Mutations in a nanobody aimed at the C-terminal domain of GldM

The target is the C-terminal domain-containing protein of GldM, a gliding motility-associated protein from unclassified Bacteroidota.

Target sequence: MKKIFIILAVMLAGYLPELNAQESKAPASCKVYLNDKVISDVTIADALAWTELTPPTVQCDDGKIYKLETFQINYLTLKPFMNKDFGIGEGGFPILARDAIKNGNVGDTVILKEVTYTDEKGNKNTLPIISIKLK

Starting nanobody, numbered sequentially along the chain: EVQLVESGGGTVQPGGSLRLSCEVSGTDISLLITGWDRQAPGKQRELVATIIDEDRIGYADSVKGRFAISRDKDKNTVYLEMNNLKPEDTAVYYCDVIPLYYGGPGNGESWGQGTQVTVSS

Folding the sequences together gives this model.
């Protein structure tokens, strides 16, 4: 009389949830690297080492390394209080954004939006917003 | 996926007070940088207040001392207390959010439909 658990085990074994595999595996998180470190809160000097000749790299679960290509950039500071849109970076910061970072304060936030890379199939991919505190 | 609903606008006399609310759904507000912008007719949108966390709060000079931003994490709501209102505070007020840190939750930058504040002269 206790054979119902076999049906539940089959349904819970993930056999049916493999339907997501038809749309390709959901990518695990991609990680962005600056100077061989996973990007996180960075010093001003580390942020300024970011150039279009040596852009950050993107590594996803496929084990391949891509170059970060484009992004929109905002600069949030509380002294003075502003959230400045500096436009589009192409591998490196726009000149005015670079100047703001160079003259910035510890605790200021660099916000990268619509961050892109091109994968090995030639598809353009967009990463989530990247918020980075200057330290 | 992140949704914002602003409310609490209205018409007041100079010197009056209002409290704006921004109810956030789709993520926990403690994982967001949250703020308020405003746009008066014929003017550019301007930053009013930002709360990064309870220790990092900024205000525009024009509202400092009169406005207070706060959050209620249990209600997942951001507030703007506006006191001693002046005719120049007349604008549409927008709540906005962005992720607090890299890899944080949220789909990107979001803002609501806005709520009108009118200070009759």
């Amino acid at each position: 009389m206790k054979k119902i658990f076999i049906i539940l085990a089959v349904m819970l074994a993930g056999y049916l949830p493999e339907l997501n595999a038809q749309e390709s595996k959901a990518p695990a998180s991609c990680k962005v690297y600056l100077n061989d470190k996973v990007i996180s809160d960075v010093t001003i000097a580390d942020a300024l080492a970011w150039t279009e000749l040596t852009p950050p790299t993107v590594q996803c679960d496929d084990g391949k390394i891509y170059k970060l290509e484009t992004f929109q950039i905002n600069y949030l500071t509380l002294k003075p209080f502003m959230n400045k849109d500096f436009g589009i970076g192409e591998g490196g910061f726009p000149i005015l954004a670079r100047d703001a970072i160079k003259n910035g304060n510890v605790g200021d936030t660099v916000i990268l939006k619509e961050v892109t890379y091109t994968d090995e199939k030639g598809n353009k991919n967009t990463l989530p917003i990247i918020s980075i505190k200057l330290k | 996926e992140v949704q914002l609903v602003e409310s609490g606008g209205g018409t007041v006399q100079p010197g009056g007070s209002l409290r704006l609310s921004c109810e956030v759904s789709g993520t926990d507000i403690s994982l967001l940088i949250t703020g308020w912008d405003r746009q008066a007719p014929g003017k550019q949108r301007e930053l009013v207040a930002t709360i990064i966390d309870e220790d990092r709060i900024g205000y525009a000079d024009s509202v400092k001392g009169r406005f207070a931003i706060s959050r209620d994490k249990d209600k997942n709501t951001v507030y703007l207390e506006m006191n001693n209102l002046k005719p120049e505070d007349t604008a549409v007020y927008y709540c906005d959010v962005i992720p607090l840190y890299y890899g944080g939750p949220g789909n990107g930058e979001s803002w609501g439909q806005g709520t009108q504040v009118t200070v009759s002269s």

Every structure and every binding effect described here is a computed prediction; nothing was measured.

The first candidate carries P99Y, in CDR3 of the nanobody. In the starting design, Pro99 packs against the target's Ile129, and its backbone hydrogen-bonds to the target's Ser131. The mutation is expected to hurt binding badly, so the starting design remains the running best. The model finds no reliable placement for the tyrosine variant, so its contacts can't be read. A likely reason is size: tyrosine is much bulkier than the compact proline that rests on Ile129.

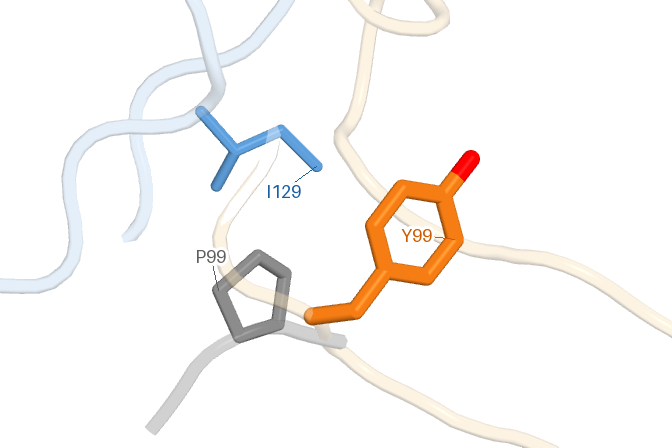
Close-up of P99Y laid onto the earlier design's pose, with the old side chain in gray, the new one in orange and the target's Ile129 in blue. Throughout, dashed lines are the polar contacts of just the one model drawn; the text follows the consensus of the predictions, so the two can differ.

The next candidate combines Y59L + L100N + Y101R. Tyr59, in CDR2, makes only slight contact with the target's Phe81. Leu100 and Tyr101, neighbors in CDR3, each graze the target's Ser131. Together the three mutations are computed to be favorable, and this design becomes the running best. Asn100 now hydrogen-bonds to the target's Lys133 through its backbone and makes a further hydrogen bond to that residue, while Leu59 touches Phe81 as lightly as the tyrosine did. Arg101 lies near Lys133, a pairing of like charges that should not help by itself. Elsewhere, the binder's Arg56 moves away from Lys133 and packs on the target's Gly107, and the binder's Asn107 pairs backbone to backbone with Ile129. Polar asparagine plausibly suits the charged lysine better than leucine did, but the three changes came together and their shares can't be separated.

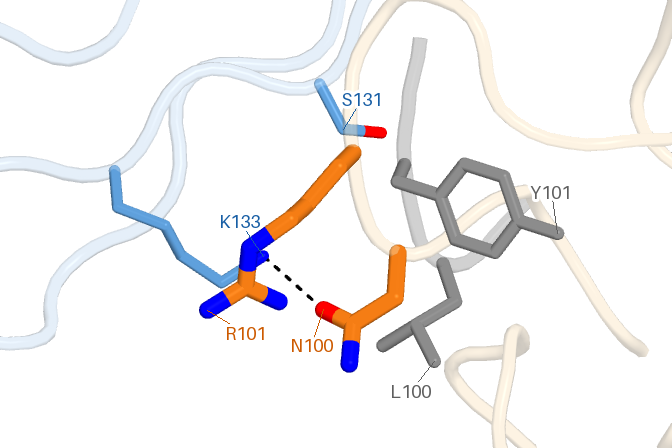
Close-up of L100N and Y101R with the target's Ser131 and Lys133.

L59Y + P99D + N100R follows, built on that new design. The first mutation restores the original tyrosine beside Phe81. The second replaces the proline that packs on Ile129 and bonds to Ser131 through its backbone, and the third replaces the asparagine that hydrogen-bonds to Lys133. The combination is computed to be strongly unfavorable and is dropped. No dependable pose emerges, so there are no new contacts to compare. Two of the changes look awkward on charge: aspartate puts a negative group where a nonpolar residue met Ile129, and arginine brings a positive group toward Lys133. Which of them matters more, if either does, can't be told from this candidate.

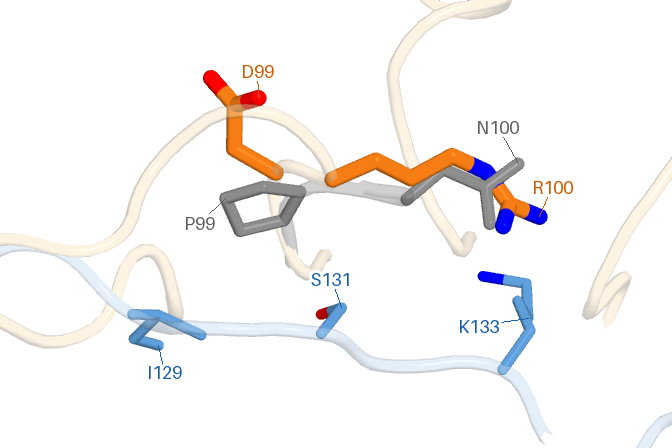
Close-up of N100R and P99D laid onto the earlier design's pose, with the target's Ile129, Ser131 and Lys133.

The following candidate is G108V, near the end of CDR3. Gly108 has no side chain to offer and only brushes the target's Ile129. The mutation is expected to help, and Val108 is carried forward in the running best. The contacts don't explain why. Valine makes no lasting contact with the target, and two interactions elsewhere disappear: the binder's Ile52 no longer packs on the target's Leu76, and the backbone pairing between the binder's Asn107 and Ile129 is gone.

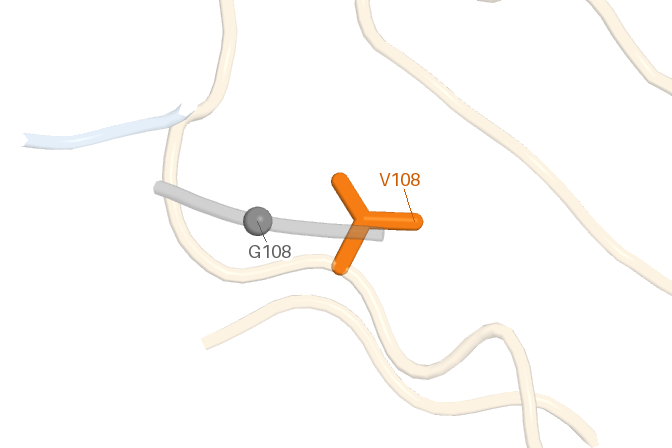
Close-up of G108V, with the old binder laid onto the new pose and no target residue near enough to be drawn.

T34S + N100R + Y102R comes next. Thr34, in CDR1, has no lasting contact with the target. Asn100 holds its hydrogen bonds to Lys133. Tyr102, in CDR3, does much more: its side chain hydrogen-bonds to the backbone of the target's Val32 and packs on Val38, Ile39 and Ile130, while its backbone pairs with that of Ser131. The trio is expected to hurt binding severely, and the running best stays as it was. The model can't place this variant with confidence. The change at 102 exchanges an aromatic ring for a charged chain among nonpolar target residues, which probably costs a good deal, though the trio alone can't show how much.

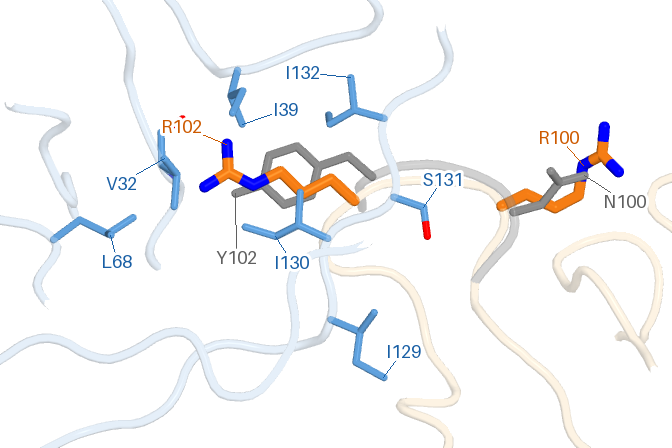
Close-up of Y102R and N100R laid onto the earlier design's pose, with target residues including Val32, Ile39, Ile130 and Ser131.

The same tyrosine is the only change in Y102V. Its starting contacts are those just described: the side-chain hydrogen bond to Val32's backbone, the packing on Val38, Ile39 and Ile130, and the backbone pairing with Ser131. Here, too, the prediction is strongly unfavorable, and Tyr102 stays. This variant does have a readable pose. Val102 still packs on Ile39 and Ile130 and keeps the backbone pairing, but the hydrogen bond to Val32 and the contact with Val38 are lost. Around it, the binder's Ile33 leaves Leu76 and Leu47 leaves Met82, while Ile52 regains Leu76 and Arg101 comes close to Lys133. The simplest inference is that valine is too small and has no hydroxyl group, so it can't replace what tyrosine does here.

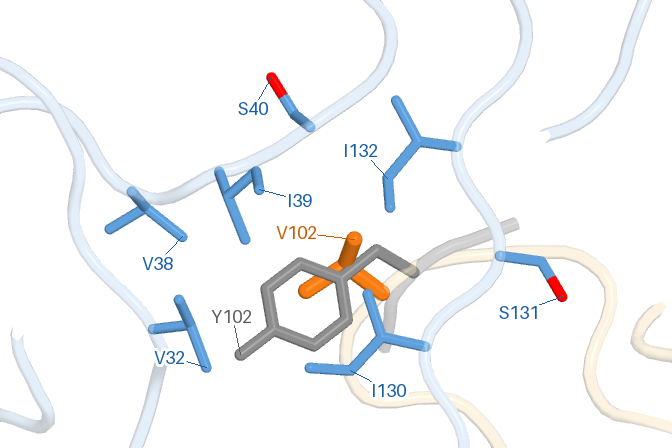
Close-up of Y102V with target residues including Val32, Val38, Ile39, Ile130 and Ser131.

L59Y + P99Y + Y102R draws together three positions already met. Leu59 lightly touches Phe81, Pro99 packs on Ile129 with its backbone bonded to Ser131, and Tyr102 holds the contacts listed above. The set is computed to be very unfavorable and is not kept. Once more the pose is too uncertain to read. P99Y carried a large predicted penalty by itself in the starting design, so it may well contribute here, but this candidate doesn't divide the loss among its mutations.

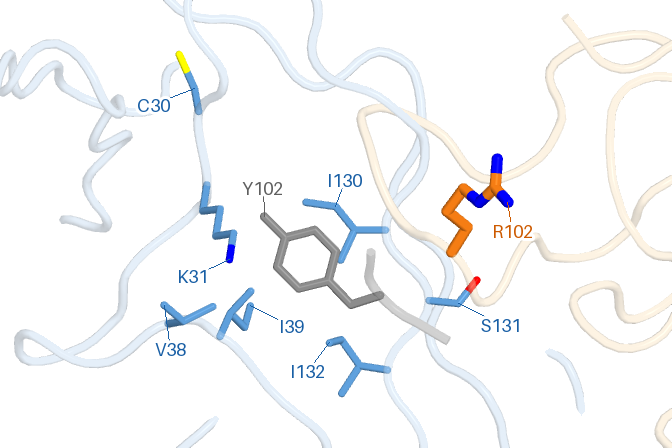
Close-up of Y102R laid onto the earlier design's pose, with target residues including Lys31, Val38, Ile39, Ile130 and Ser131.

E54D is a conservative mutation in CDR2: the negative charge stays and the side chain becomes slightly shorter. Glu54 has no lasting contact with the target. The change is expected to help, and Asp54 joins the running best. It doesn't touch the target either. The one recorded difference is that the binder's Ile33 now packs on Thr109 as well as Leu76. That is a modest gain at a distance, and it doesn't clearly account for the prediction.

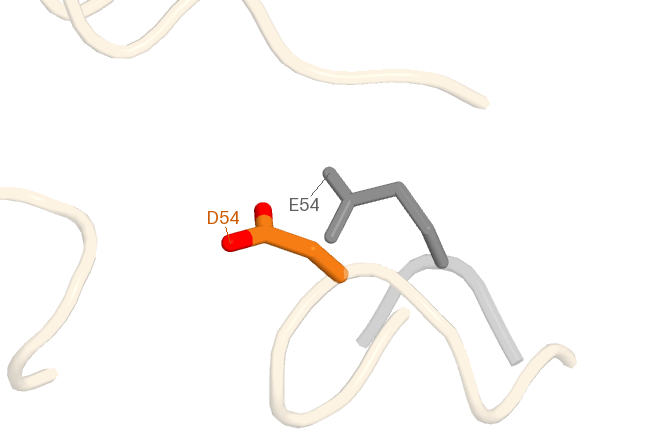
Close-up of E54D, with no target residue near enough to be drawn.

I33T + I57Q + Y102F is tried on this updated design. Ile33, in CDR1, packs on Leu76 and Thr109; Ile57, in CDR2, lightly touches Leu78. Tyr102 has its usual contacts and now also packs on Val32. The combination is computed to be highly unfavorable, and the running best is unchanged. No trustworthy pose is available. Two of the mutations put polar side chains where nonpolar ones faced the target, and the third removes a hydroxyl group that hydrogen-bonds to it; any of these could contribute.

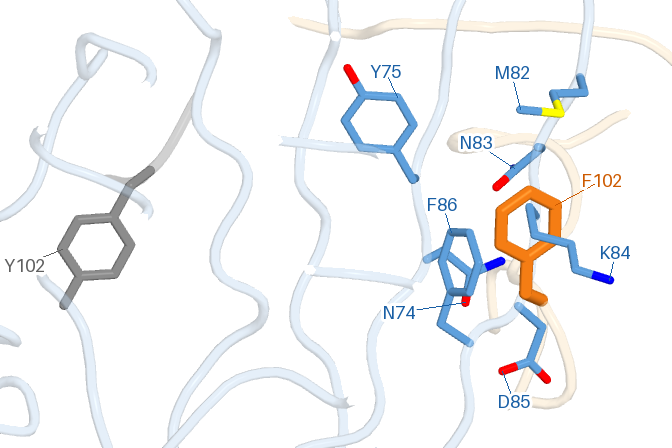
Close-up of Y102F laid onto the earlier design's pose, with target residues including Asn74, Tyr75, Met82, Asn83 and Phe86.

N107R alters another CDR3 residue. The binder's Asn107 lies lightly against the target's Leu127, Pro128 and Ile129. Replacing it is expected to hurt a great deal, so asparagine is retained. Arg107 keeps no lasting contact with the target. Tyr102 gains packing on Lys31, but Ile33 loses Thr109. A long, charged side chain is probably a poor match for this nonpolar stretch of the target.

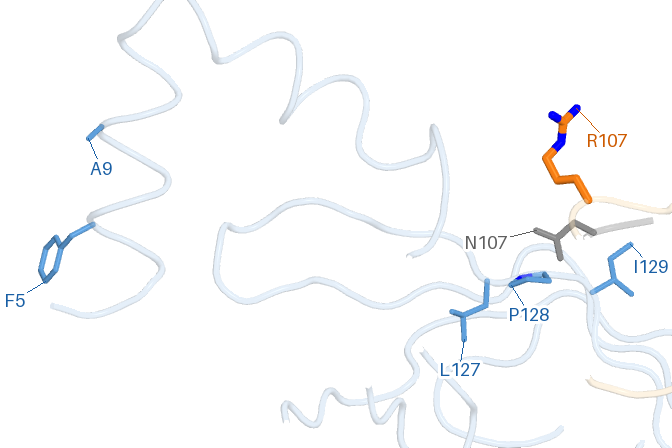
Close-up of N107R with target residues including Leu127, Pro128 and Ile129.

With P99S, the proline that packs on Ile129 and bonds through its backbone to Ser131 gives way to a small polar residue. The effect is computed to be strongly unfavorable, and Pro99 remains. The modelled pose is not reliable enough to show what serine does. Unlike tyrosine, serine adds no bulk, so size can't be the whole story at this position; the loss of proline's nonpolar surface against Ile129 is a reasonable explanation here.

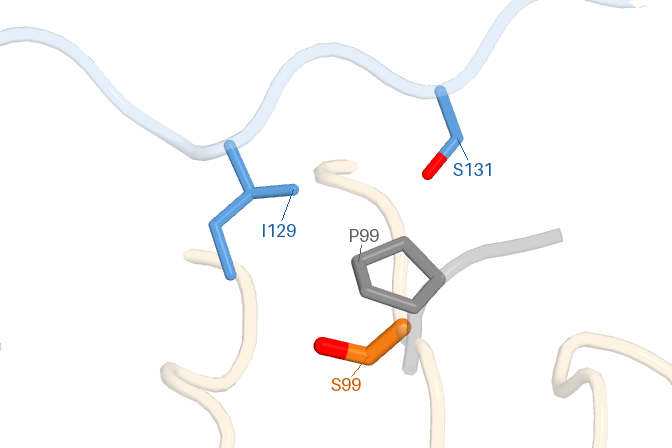
Close-up of P99S laid onto the earlier design's pose, with the target's Ile129 and Ser131.

I52G + R56K + Y102K changes two CDR2 residues and one in CDR3. Ile52 packs on Leu78. Arg56 packs on Leu78 and Gly107, and its side chain hydrogen-bonds to Gly107's backbone. Tyr102 has the same broad set of contacts as before. The combination is expected to hurt severely and is discarded. Its pose can't be trusted, so the new contacts are unknown. Glycine removes all of isoleucine's nonpolar side chain, and lysine puts a charge where tyrosine's ring was, but the loss can't be assigned to one of them.

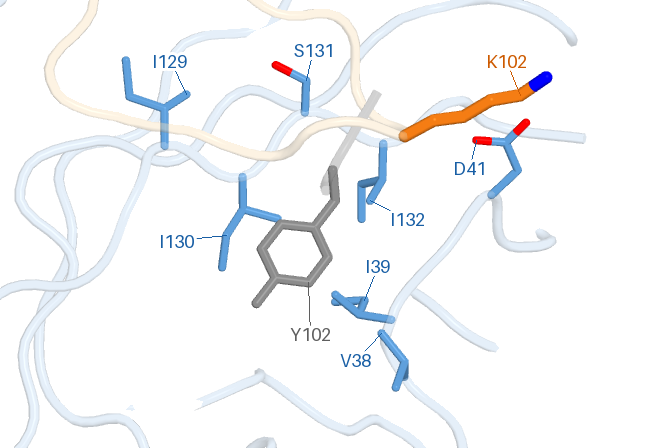
Close-up of Y102K laid onto the earlier design's pose, with target residues including Val38, Ile39, Asp41, Ile130 and Ser131.

Y102R now appears alone. Tyr102 still hydrogen-bonds to Val32's backbone, packs on Val32, Val38, Ile39 and Ile130, and pairs with Ser131 through its backbone. By itself the mutation is computed to be very unfavorable, and the running best stands. No confident placement is found for Arg102. Since nothing else changed, the predicted loss belongs to this substitution, and a charged chain in place of an aromatic one among nonpolar residues is the likely cause.

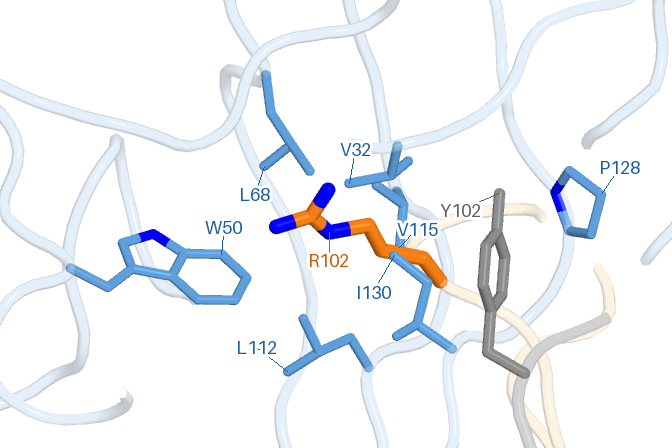
Close-up of Y102R laid onto the earlier design's pose, with target residues including Val32, Leu68, Pro128 and Ile130.

V108F revisits the position that had been glycine. Val108 now brushes Ile129. The larger aromatic residue is expected to hurt, though less drastically than the changes at 99 or 102, and valine is kept. Phe108 touches Ile129 just as lightly, while Ile33 loses its packing on Thr109. The extra size seems to bring no useful contact.

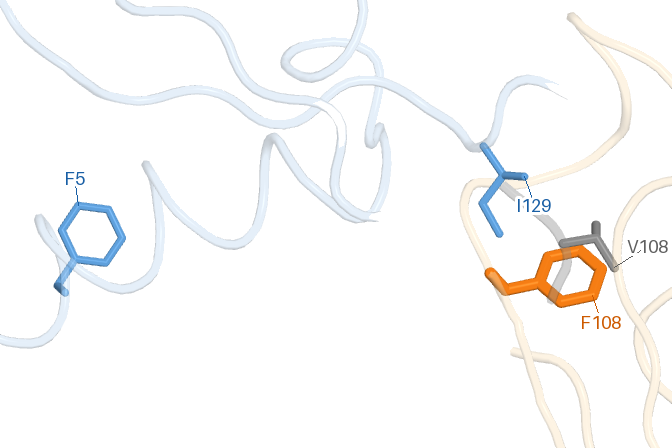
Close-up of V108F with the target's Phe5 and Ile129.

Y102F, alone this time, removes only the hydroxyl group from Tyr102 and leaves the ring. The residue starts with its side-chain hydrogen bond to Val32's backbone, its four packing partners and its backbone pairing with Ser131. The mutation is computed to be strongly unfavorable, so tyrosine stays. Phe102 packs on Lys31, Val32, Ile39 and Ile130 and keeps the backbone pairing, but loses the hydrogen bond and Val38. Asp53 gains a salt bridge with Lys133, yet Asn100's backbone bond to Lys133 and Ile33's contact with Thr109 disappear. The missing hydroxyl group is the most direct explanation, although the neighboring shifts may add to the loss.

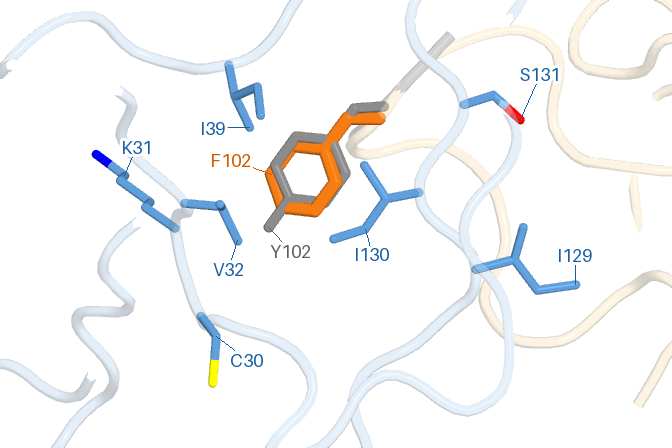
Close-up of Y102F with target residues including Lys31, Val32, Ile39, Ile130 and Ser131.

The overall best is therefore the design carrying Y59L + L100N + Y101R + G108V + E54D, which is predicted to be far better than the starting nanobody. In its modelled pose, Arg101 forms a salt bridge with the target's Asp41 and packs on Lys133.

Final nanobody sequence: EVQLVESGGGTVQPGGSLRLSCEVSGTDISLLITGWDRQAPGKQRELVATIIDDDRIGLADSVKGRFAISRDKDKNTVYLEMNNLKPEDTAVYYCDVIPNRYGGPGNVESWGQGTQVTVSS

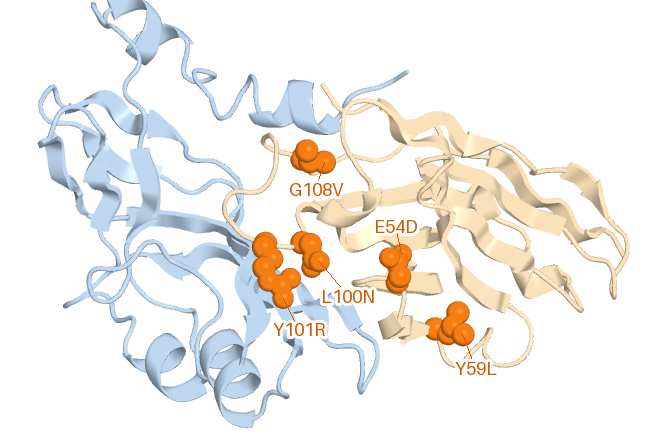
The whole final complex, with the target in pale blue, the binder in pale orange and the side chains that differ from the start as orange spheres.

Taken together, the predictions favor a binder whose CDR3 lies along the target's 129–133 strand region and reaches across to Val32 and Ile39. Position 102 carries the clearest lesson. It wants tyrosine, with both its ring and its hydroxyl group: valine, phenylalanine and arginine each cost heavily when tested alone. Position 99 favors proline against Ile129, since tyrosine and serine both fail there in the predictions; aspartate was seen only in a losing combination. At 107, asparagine is preferred to arginine beside the nonpolar Leu127–Ile129 stretch. At 108, valine is favored over both glycine and phenylalanine, for reasons the contacts leave open.

Other lessons are less certain. Asparagine at 100 gives polar contacts to Lys133, and arginine at 101 can reach Asp41, but both arrived with Y59L, so none of the three has a proven share. Arginine at 100 was tried only in losing groups. Aspartate at 54 is favored over glutamate without touching the target. Nonpolar Ile33, Leu47, Ile52 and Ile98 cover a patch that includes Leu76, Leu78, Phe81 and Ile111, and Glu109 forms a salt bridge with Lys113. These look worth keeping, although no single mutation tested them. The main things to avoid are charge or lost aromatic contact at 102, replacement of the proline at 99, and a long charged side chain at 107.